Q: How does a small helical binder grip a surface where greasy leucines and isoleucines lie among charged and polar side chains? It has to cover the first kind without stranding the second. The target is a DUF1652 domain-containing protein from Pseudomonas.

Target sequence: MFLSALELRNIIESSFLPKRCECSLSSELSMTVKVYSDGATDQLDLLKTGINAKRLNGCREINDLIAELRSDLQLHHTESEHRHVVGKVG

Starting minibinder, 75 residues: SRERKLRIIRSLKMAIEILRRVAAERPEAKPTVLQFLAFLHEIAQRVFGDETGDEGRLARGLFRELSEAQREASQ

Backbone model:
């Protein structure tokens, strides 16, 4: 699959819309994903560092990463609200 | 909010074009591309579903692109 670094960043950042997301990739293929809180501040709802982008060599691996990041984002929101996440019934 | 919505449209259009290319070049990826396109469609509906005026016109173009990409990946 075999996206360029720019294309990979775009796919990951778009997965968190409408939230602002910055995905950066080092020359050693270490990835950092920042998902910001809504609003005018630079507060983060998620910061994930040290992601090994060398393993992102197909659509499935990219989809699995995005699912994991979205799960992490949801868990952070749940802990912040101090509530059981029962809104997923359906 | 207008600038934020325009940036969201731009990001979604770029993602759709990447996914169209992936599905065209790698038929085995089509099911995963379809899942992603459905997710992007859901985002677009939530952000732009009730939009009118200039943003509404741009959103209609975006929904057309999504529908075309989904149809291509369903082949």
């Amino acid at each position: 699959m075999f996206l360029s670094a720019l294309e990979l960043r775009n796919i990951i950042e778009s997965s968190f819309l409408p939230k602002r997301c910055e995905c950066s990739l080092s020359s050693e293929l270490s990835m950092t994903v920042k998902v910001y809180s809504d609003g005018a501040t630079d507060q983060l709802d998620l910061l994930k560092t040290g992601i090994n982008a060398k393993r992102l060599n197909g659509c499935r691996e990219i989809n699995d990463l995005i699912a994991e990041l979205r799960s992490d984002l949801q868990l952070h929101h749940t802990e912040s609200e101090h509530r059981h996440v029962v809104g997923k019934v359906g | 909010s207008r600038e934020r919505k325009l940036r969201i449209i731009r990001s979604l259009k770029m993602a759709i074009e990447i996914l169209r290319r992936v599905a065209a070049e790698r038929p085995e990826a089509k099911p995963t591309v379809l899942q992603f396109l459905a997710f992007l469609h859901e985002i677009a509906q939530r952000v732009f579903g009730d939009e009118t005026g200039d943003e509404g016109r741009l959103a209609r173009g975006l929904f057309r692109e999504l529908s075309e990409a989904q149809r291509e990946a369903s082949q």

A: All structures and binding outcomes here are computed predictions, not measurements. Each mutant of the binder is compared with the working design, the best so far, and replaces it only if it does better.

Q: If we make R21I and R46A together, do we lose affinity?

A: Yes, predicted affinity falls sharply. R21, in helix 1, forms a salt bridge with target E7, while R46 only grazes target L17 and P18. Neither replacement holds a steady contact. The lost charge pair is the likelier cause, though this mutant cannot separate the two.

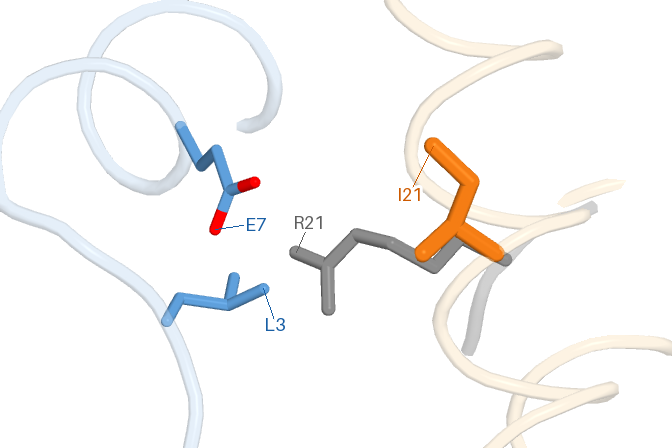
R21I beside target L3 and E7, with the old side chain gray, the new one orange and target residues blue. In every panel, a dashed line is a polar contact in that particular model; the description keeps to bonds found in a majority of the models.

Q: Would I18L bind any differently from the working design?

A: Yes, far more weakly in the prediction. I18 nestles against target L3, E7, N10 and I11, whereas the leucine mutant has no reliable placement. Both side chains are greasy and equal in size, so isoleucine's branching probably matters.

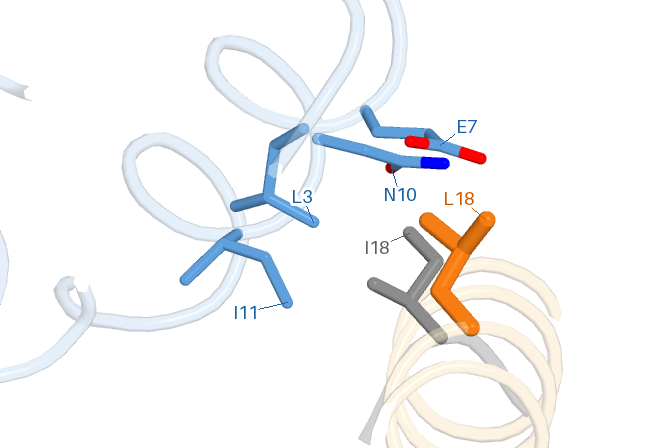
I18L with target L3, E7, N10 and I11.

Q: Suppose I say L12K impairs recognition. True?

A: True, predicted recognition suffers badly. L12 rests on target L17, and with lysine the binding arrangement becomes uncertain. A charge is plausibly unwelcome where two hydrophobic side chains meet.

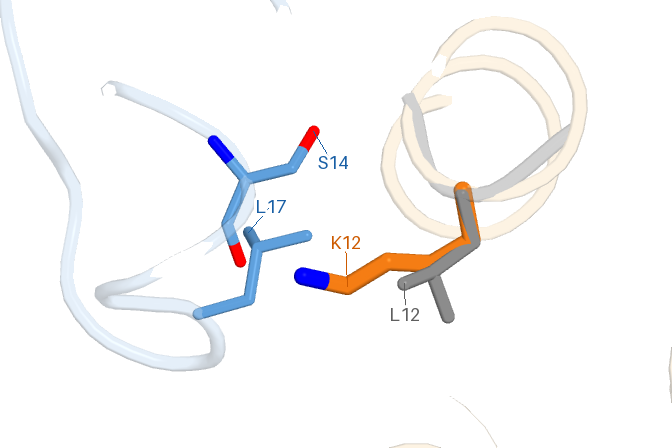
L12K laid onto the earlier design's pose, with target S14 and L17.

Q: Does R21H alone cost affinity?

A: Yes, computed affinity drops steeply, and no convincing complex emerges. Histidine is shorter than arginine and mostly neutral. Like isoleucine, it presumably cannot replace the salt bridge to target E7.

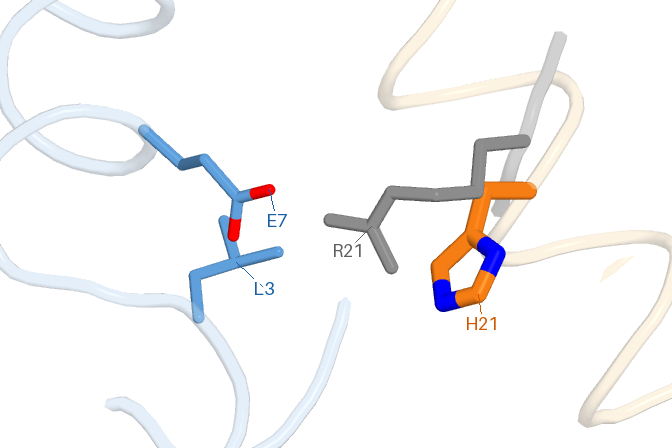
R21H near target L3 and E7.

Q: Would T32D change how the binder holds on?

A: Yes, it is predicted to bind more strongly, and T32D enters the working design. Threonine, in helix 2, touches only target C59. Aspartate keeps that contact, lies against target R60 and forms a salt bridge with it, and gains a backbone hydrogen bond to target N63. Any of these additions could contribute.

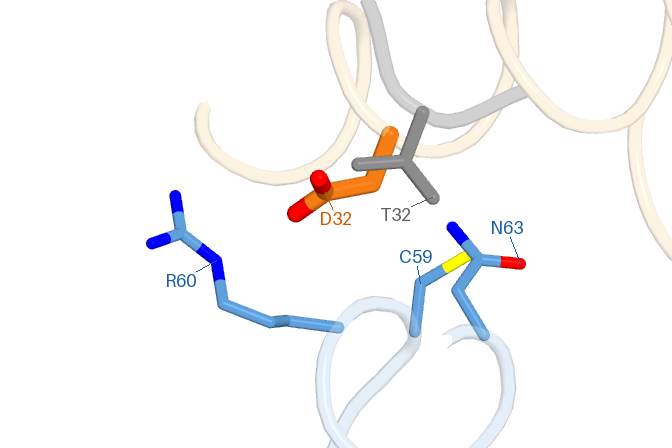
T32D with target C59, R60 and N63.

Q: Is it true that S11N with R57E impairs recognition?

A: No, modelled recognition stays steady. Asparagine preserves serine's backbone hydrogen bond to target S14, and position 57, in helix 3, has no lasting target contact with either charge. Neither mutation is kept.

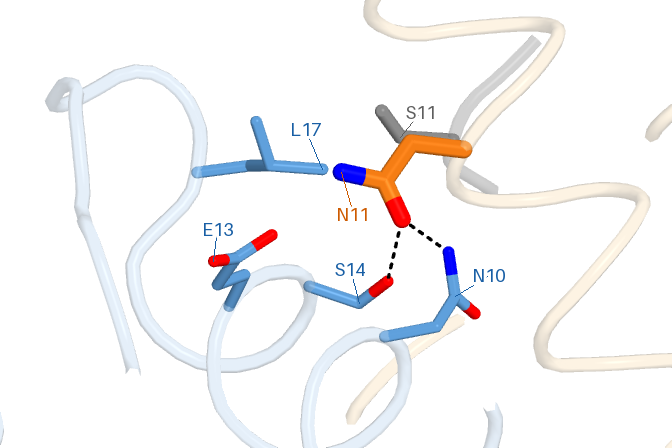
S11N with target N10, E13, S14 and L17.

Q: If we make L40A, do we lose affinity?

A: Yes, predicted affinity falls. L40 only brushes target S14, but alanine loses even that, and the binder's neighbouring F39 comes off target S15. Leucine's bulk may support this stretch of helix 2.

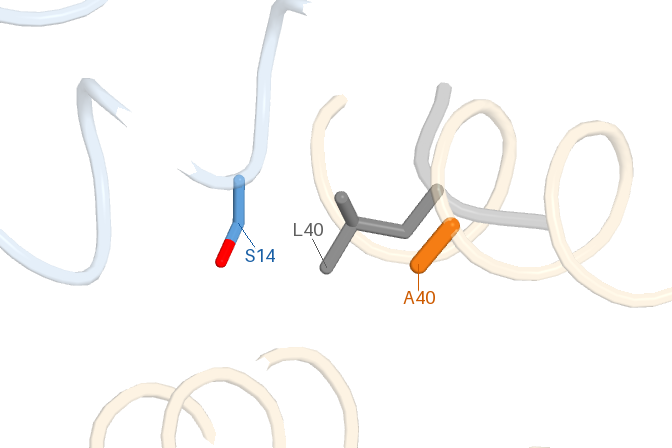
L40A beside target S14.

Q: Would A29E make any difference to binding?

A: Yes, stronger binding is expected, so it is carried forward. Alanine hardly reaches target C59. Glutamate hydrogen-bonds to that residue's backbone and lies against target G58. The binder's F36 also gains target I62 and N63, and its F39 gains target I66, suggesting that anchoring the start of helix 2 seats the rest better.

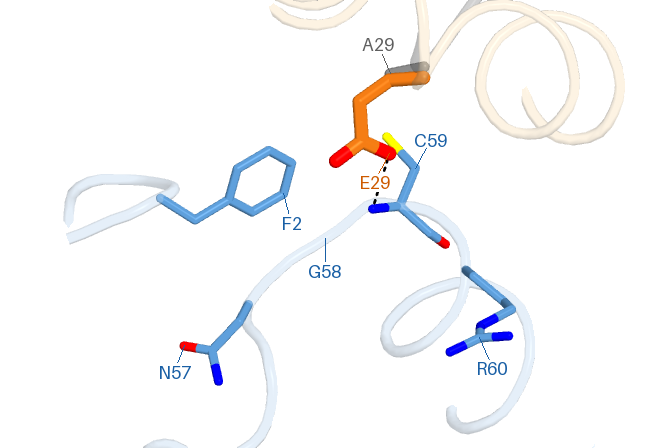
A29E with target F2, N57, G58, C59 and R60.

Q: D32S would impair recognition. True?

A: Not true; predicted recognition holds, and D32 stays. In the current working design, aspartate no longer shows its salt bridge. Serine matches its contacts with target C59 and R60 and its backbone hydrogen bond to target N63, so the charge appears dispensable.

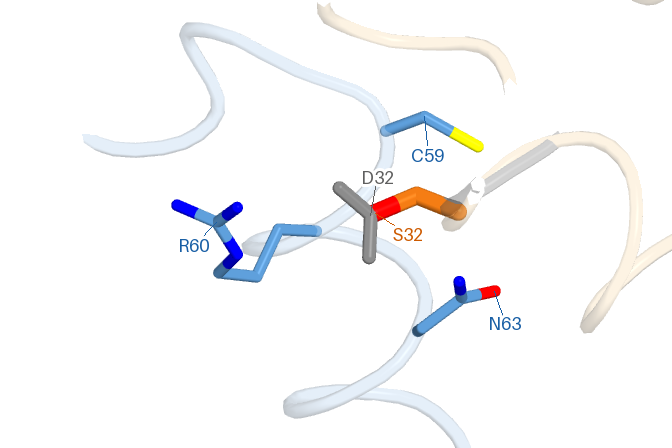
D32S with target C59, R60 and N63.

Q: Do we lose affinity with R26E?

A: No, computed affinity is about level, so R26 remains. This loop arginine leans on target F2. Glutamate gives up the contact, but the binder's E29 picks it up, which may compensate.

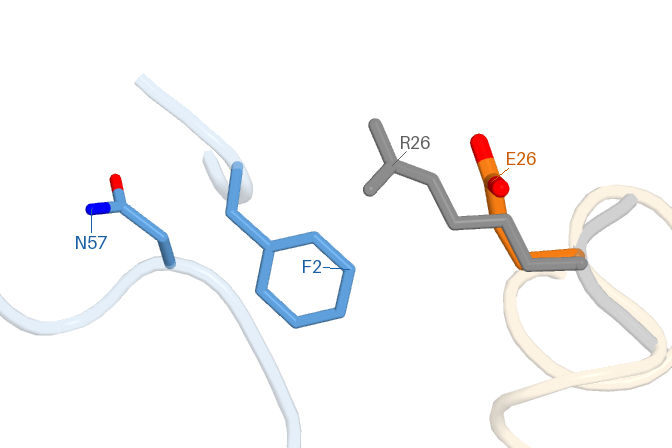
R26E near target F2 and N57.

Q: Would the I18Y mutant bind differently?

A: Yes, much more weakly, by prediction. Isoleucine sits on target E7 and I11, while tyrosine reaches target M1, F2 and L3 instead, and the binder shifts. Its M14 gains target E7, but helix 1 loses contacts from I8 to target P18, S11 to target S14 and L12 to target L17. The ring seems too large for isoleucine's niche.

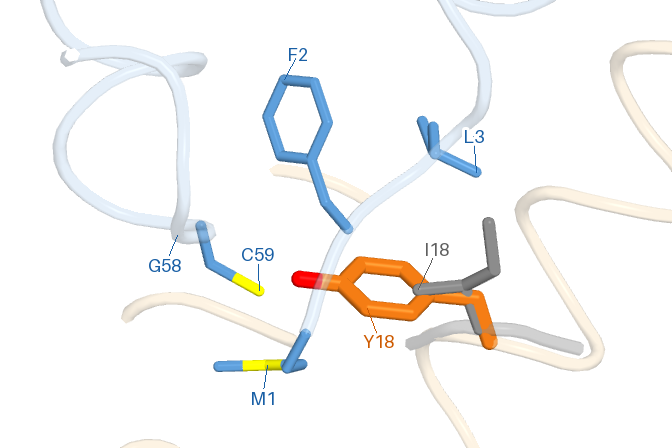
I18Y with the old binder laid onto the new pose, showing target M1, F2, L3, G58 and C59.

Q: Is it true that F36L with F39L harms recognition?

A: No, predicted recognition improves, and both join the working design. Position 36 keeps target I62 and N63, trading target I11 and I66 for C59. Position 39 keeps target S15 and R70 but leaves I66. The binder's Q35 now meets target N63, and its L40 settles on target S14. Smaller hydrophobic side chains may let helix 2 lie closer, though neither mutation can be credited alone.

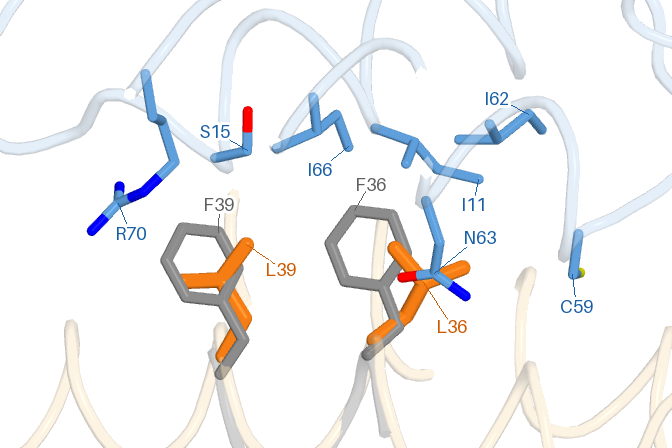
F36L and F39L with target I11, S15, C59, I62, N63, I66 and R70.

Q: If we make R4M and D32G, does affinity fall?

A: No, modelled affinity is maintained, and neither is adopted. Methionine loses arginine's hydrogen bond to the backbone of target P18. Glycine gives up packing against target C59 and R60 but retains the backbone hydrogen bond to target N63. Aspartate, serine and glycine all share that bond, which threonine lacks, so it may be what counts here.

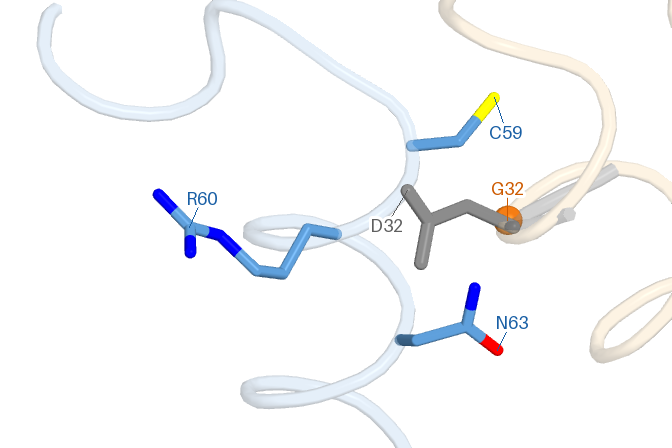
D32G with target C59, R60 and N63.

Q: Would R4W with S11Y alter binding?

A: Essentially no, according to the prediction, so the working design stands. Tryptophan keeps the hydrogen bond to target P18 and adds contact with target L17 and R20. Tyrosine swaps the bond to target S14 for one to target E13, and lies across target E13 and L17. These added contacts leave the flat result unexplained.

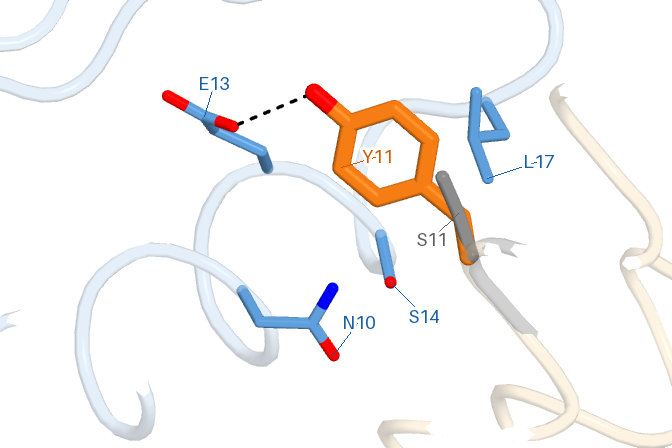
S11Y with target N10, E13, S14 and L17.

Q: Suppose I claim V33I impairs recognition. True?

A: Not true; computed recognition is much the same, and V33 stays. Valine skims target C59, and the larger isoleucine rests against it, as the binder's E29 now does too. Extra packing there apparently adds little.

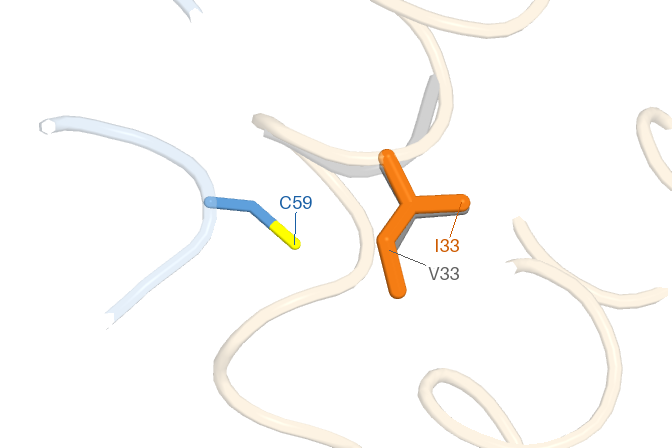
V33I beside target C59.

Q: Does R26N cost affinity?

A: No, predicted affinity holds, and the mutation is not kept. Asparagine, like glutamate, loses touch with target F2, which suggests this loop contact is minor.

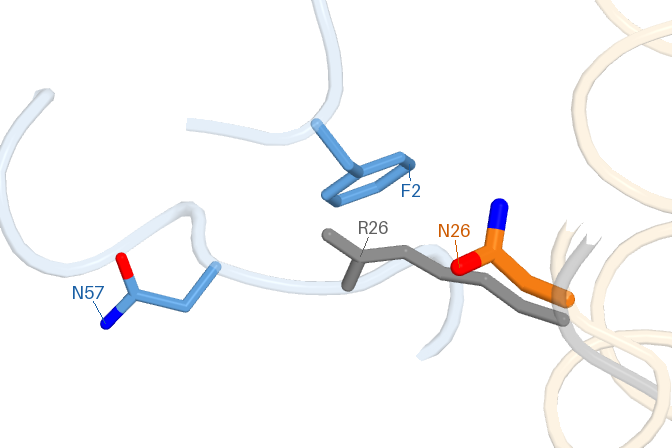
R26N near target F2 and N57.

Q: Would V47M bind any differently?

A: No, expected binding is similar, so V47 remains. Both side chains lie on target P18. The binder's I8 loses that proline and its S11 loses the bond to target S14, evidently at little net cost.

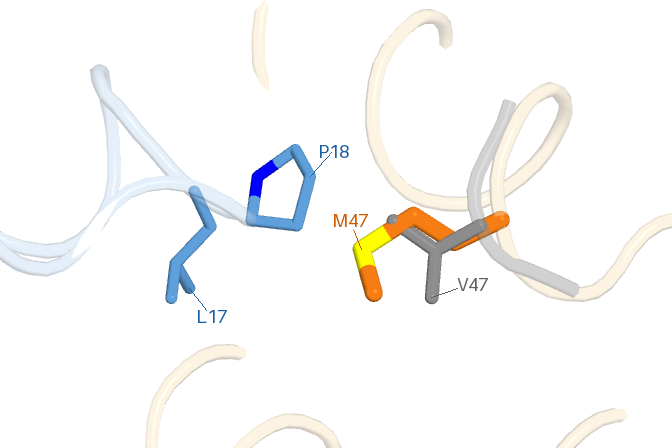
V47M with target L17 and P18.

Q: I43Y would impair recognition. True?

A: True, and severely so in the prediction. Tyrosine keeps isoleucine's contacts with target S15 and L17 and adds a hydrogen bond to target R70. Yet helix 1 loses contacts from I8 to target P18, S11 to target S14 and I18 to target N10. The bulky ring on helix 2 may push the neighbouring helix out of place.

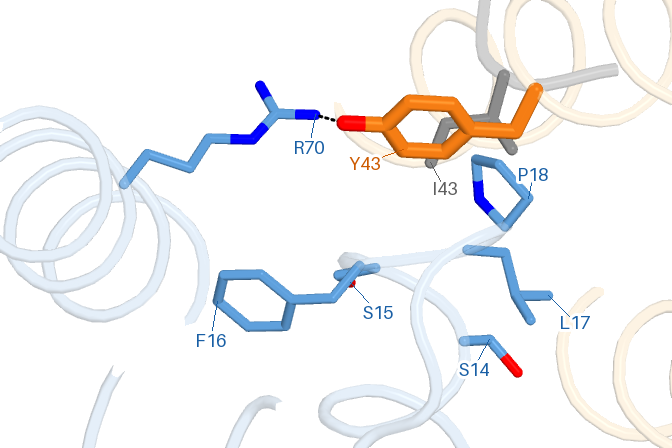
I43Y with target S14, S15, F16, L17, P18 and R70.

Q: Which design comes out best overall?

A: The one carrying A29E, T32D, F36L and F39L. It is predicted to bind far better than the start, with a confidently modelled interface.

Its sequence: SRERKLRIIRSLKMAIEILRRVAAERPEEKPDVLQLLALLHEIAQRVFGDETGDEGRLARGLFRELSEAQREASQ

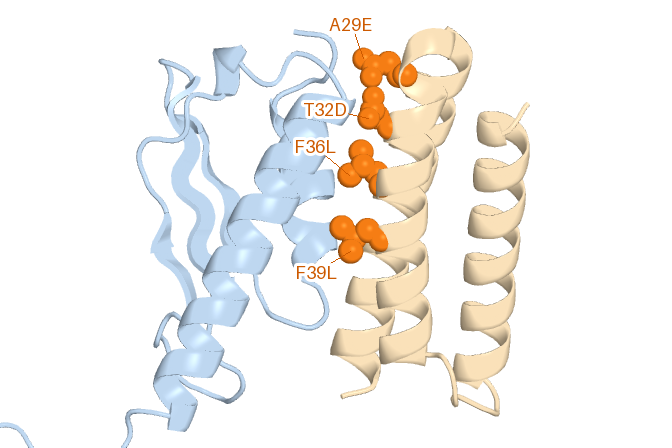
The final complex, target pale blue and binder pale orange, with the side chains from A29E, T32D, F36L and F39L as orange spheres.

Q: What does this target want from a binder?

A: On helix 1, the predictions favor a hydrophobic L12 against target L17, isoleucine's particular shape at 18 against target E7, N10 and I11, and arginine at 21 to pair with target E7. On helix 2, they favor glutamate at 29 to reach the backbone of target C59, and a residue at 32 that permits the backbone hydrogen bond to target N63. Further along, they prefer leucines at 36 and 39 as a pair, leucine's bulk at 40 and a compact isoleucine at 43.

Binder positions 4, 11, 26, 33, 47 and 57 tolerate the mutations tried. The predictions argue against lysine at 12, leucine at 18, losing the arginine at 21, trimming 40 to alanine, and tyrosine at 18 or 43, even where it brings new contacts.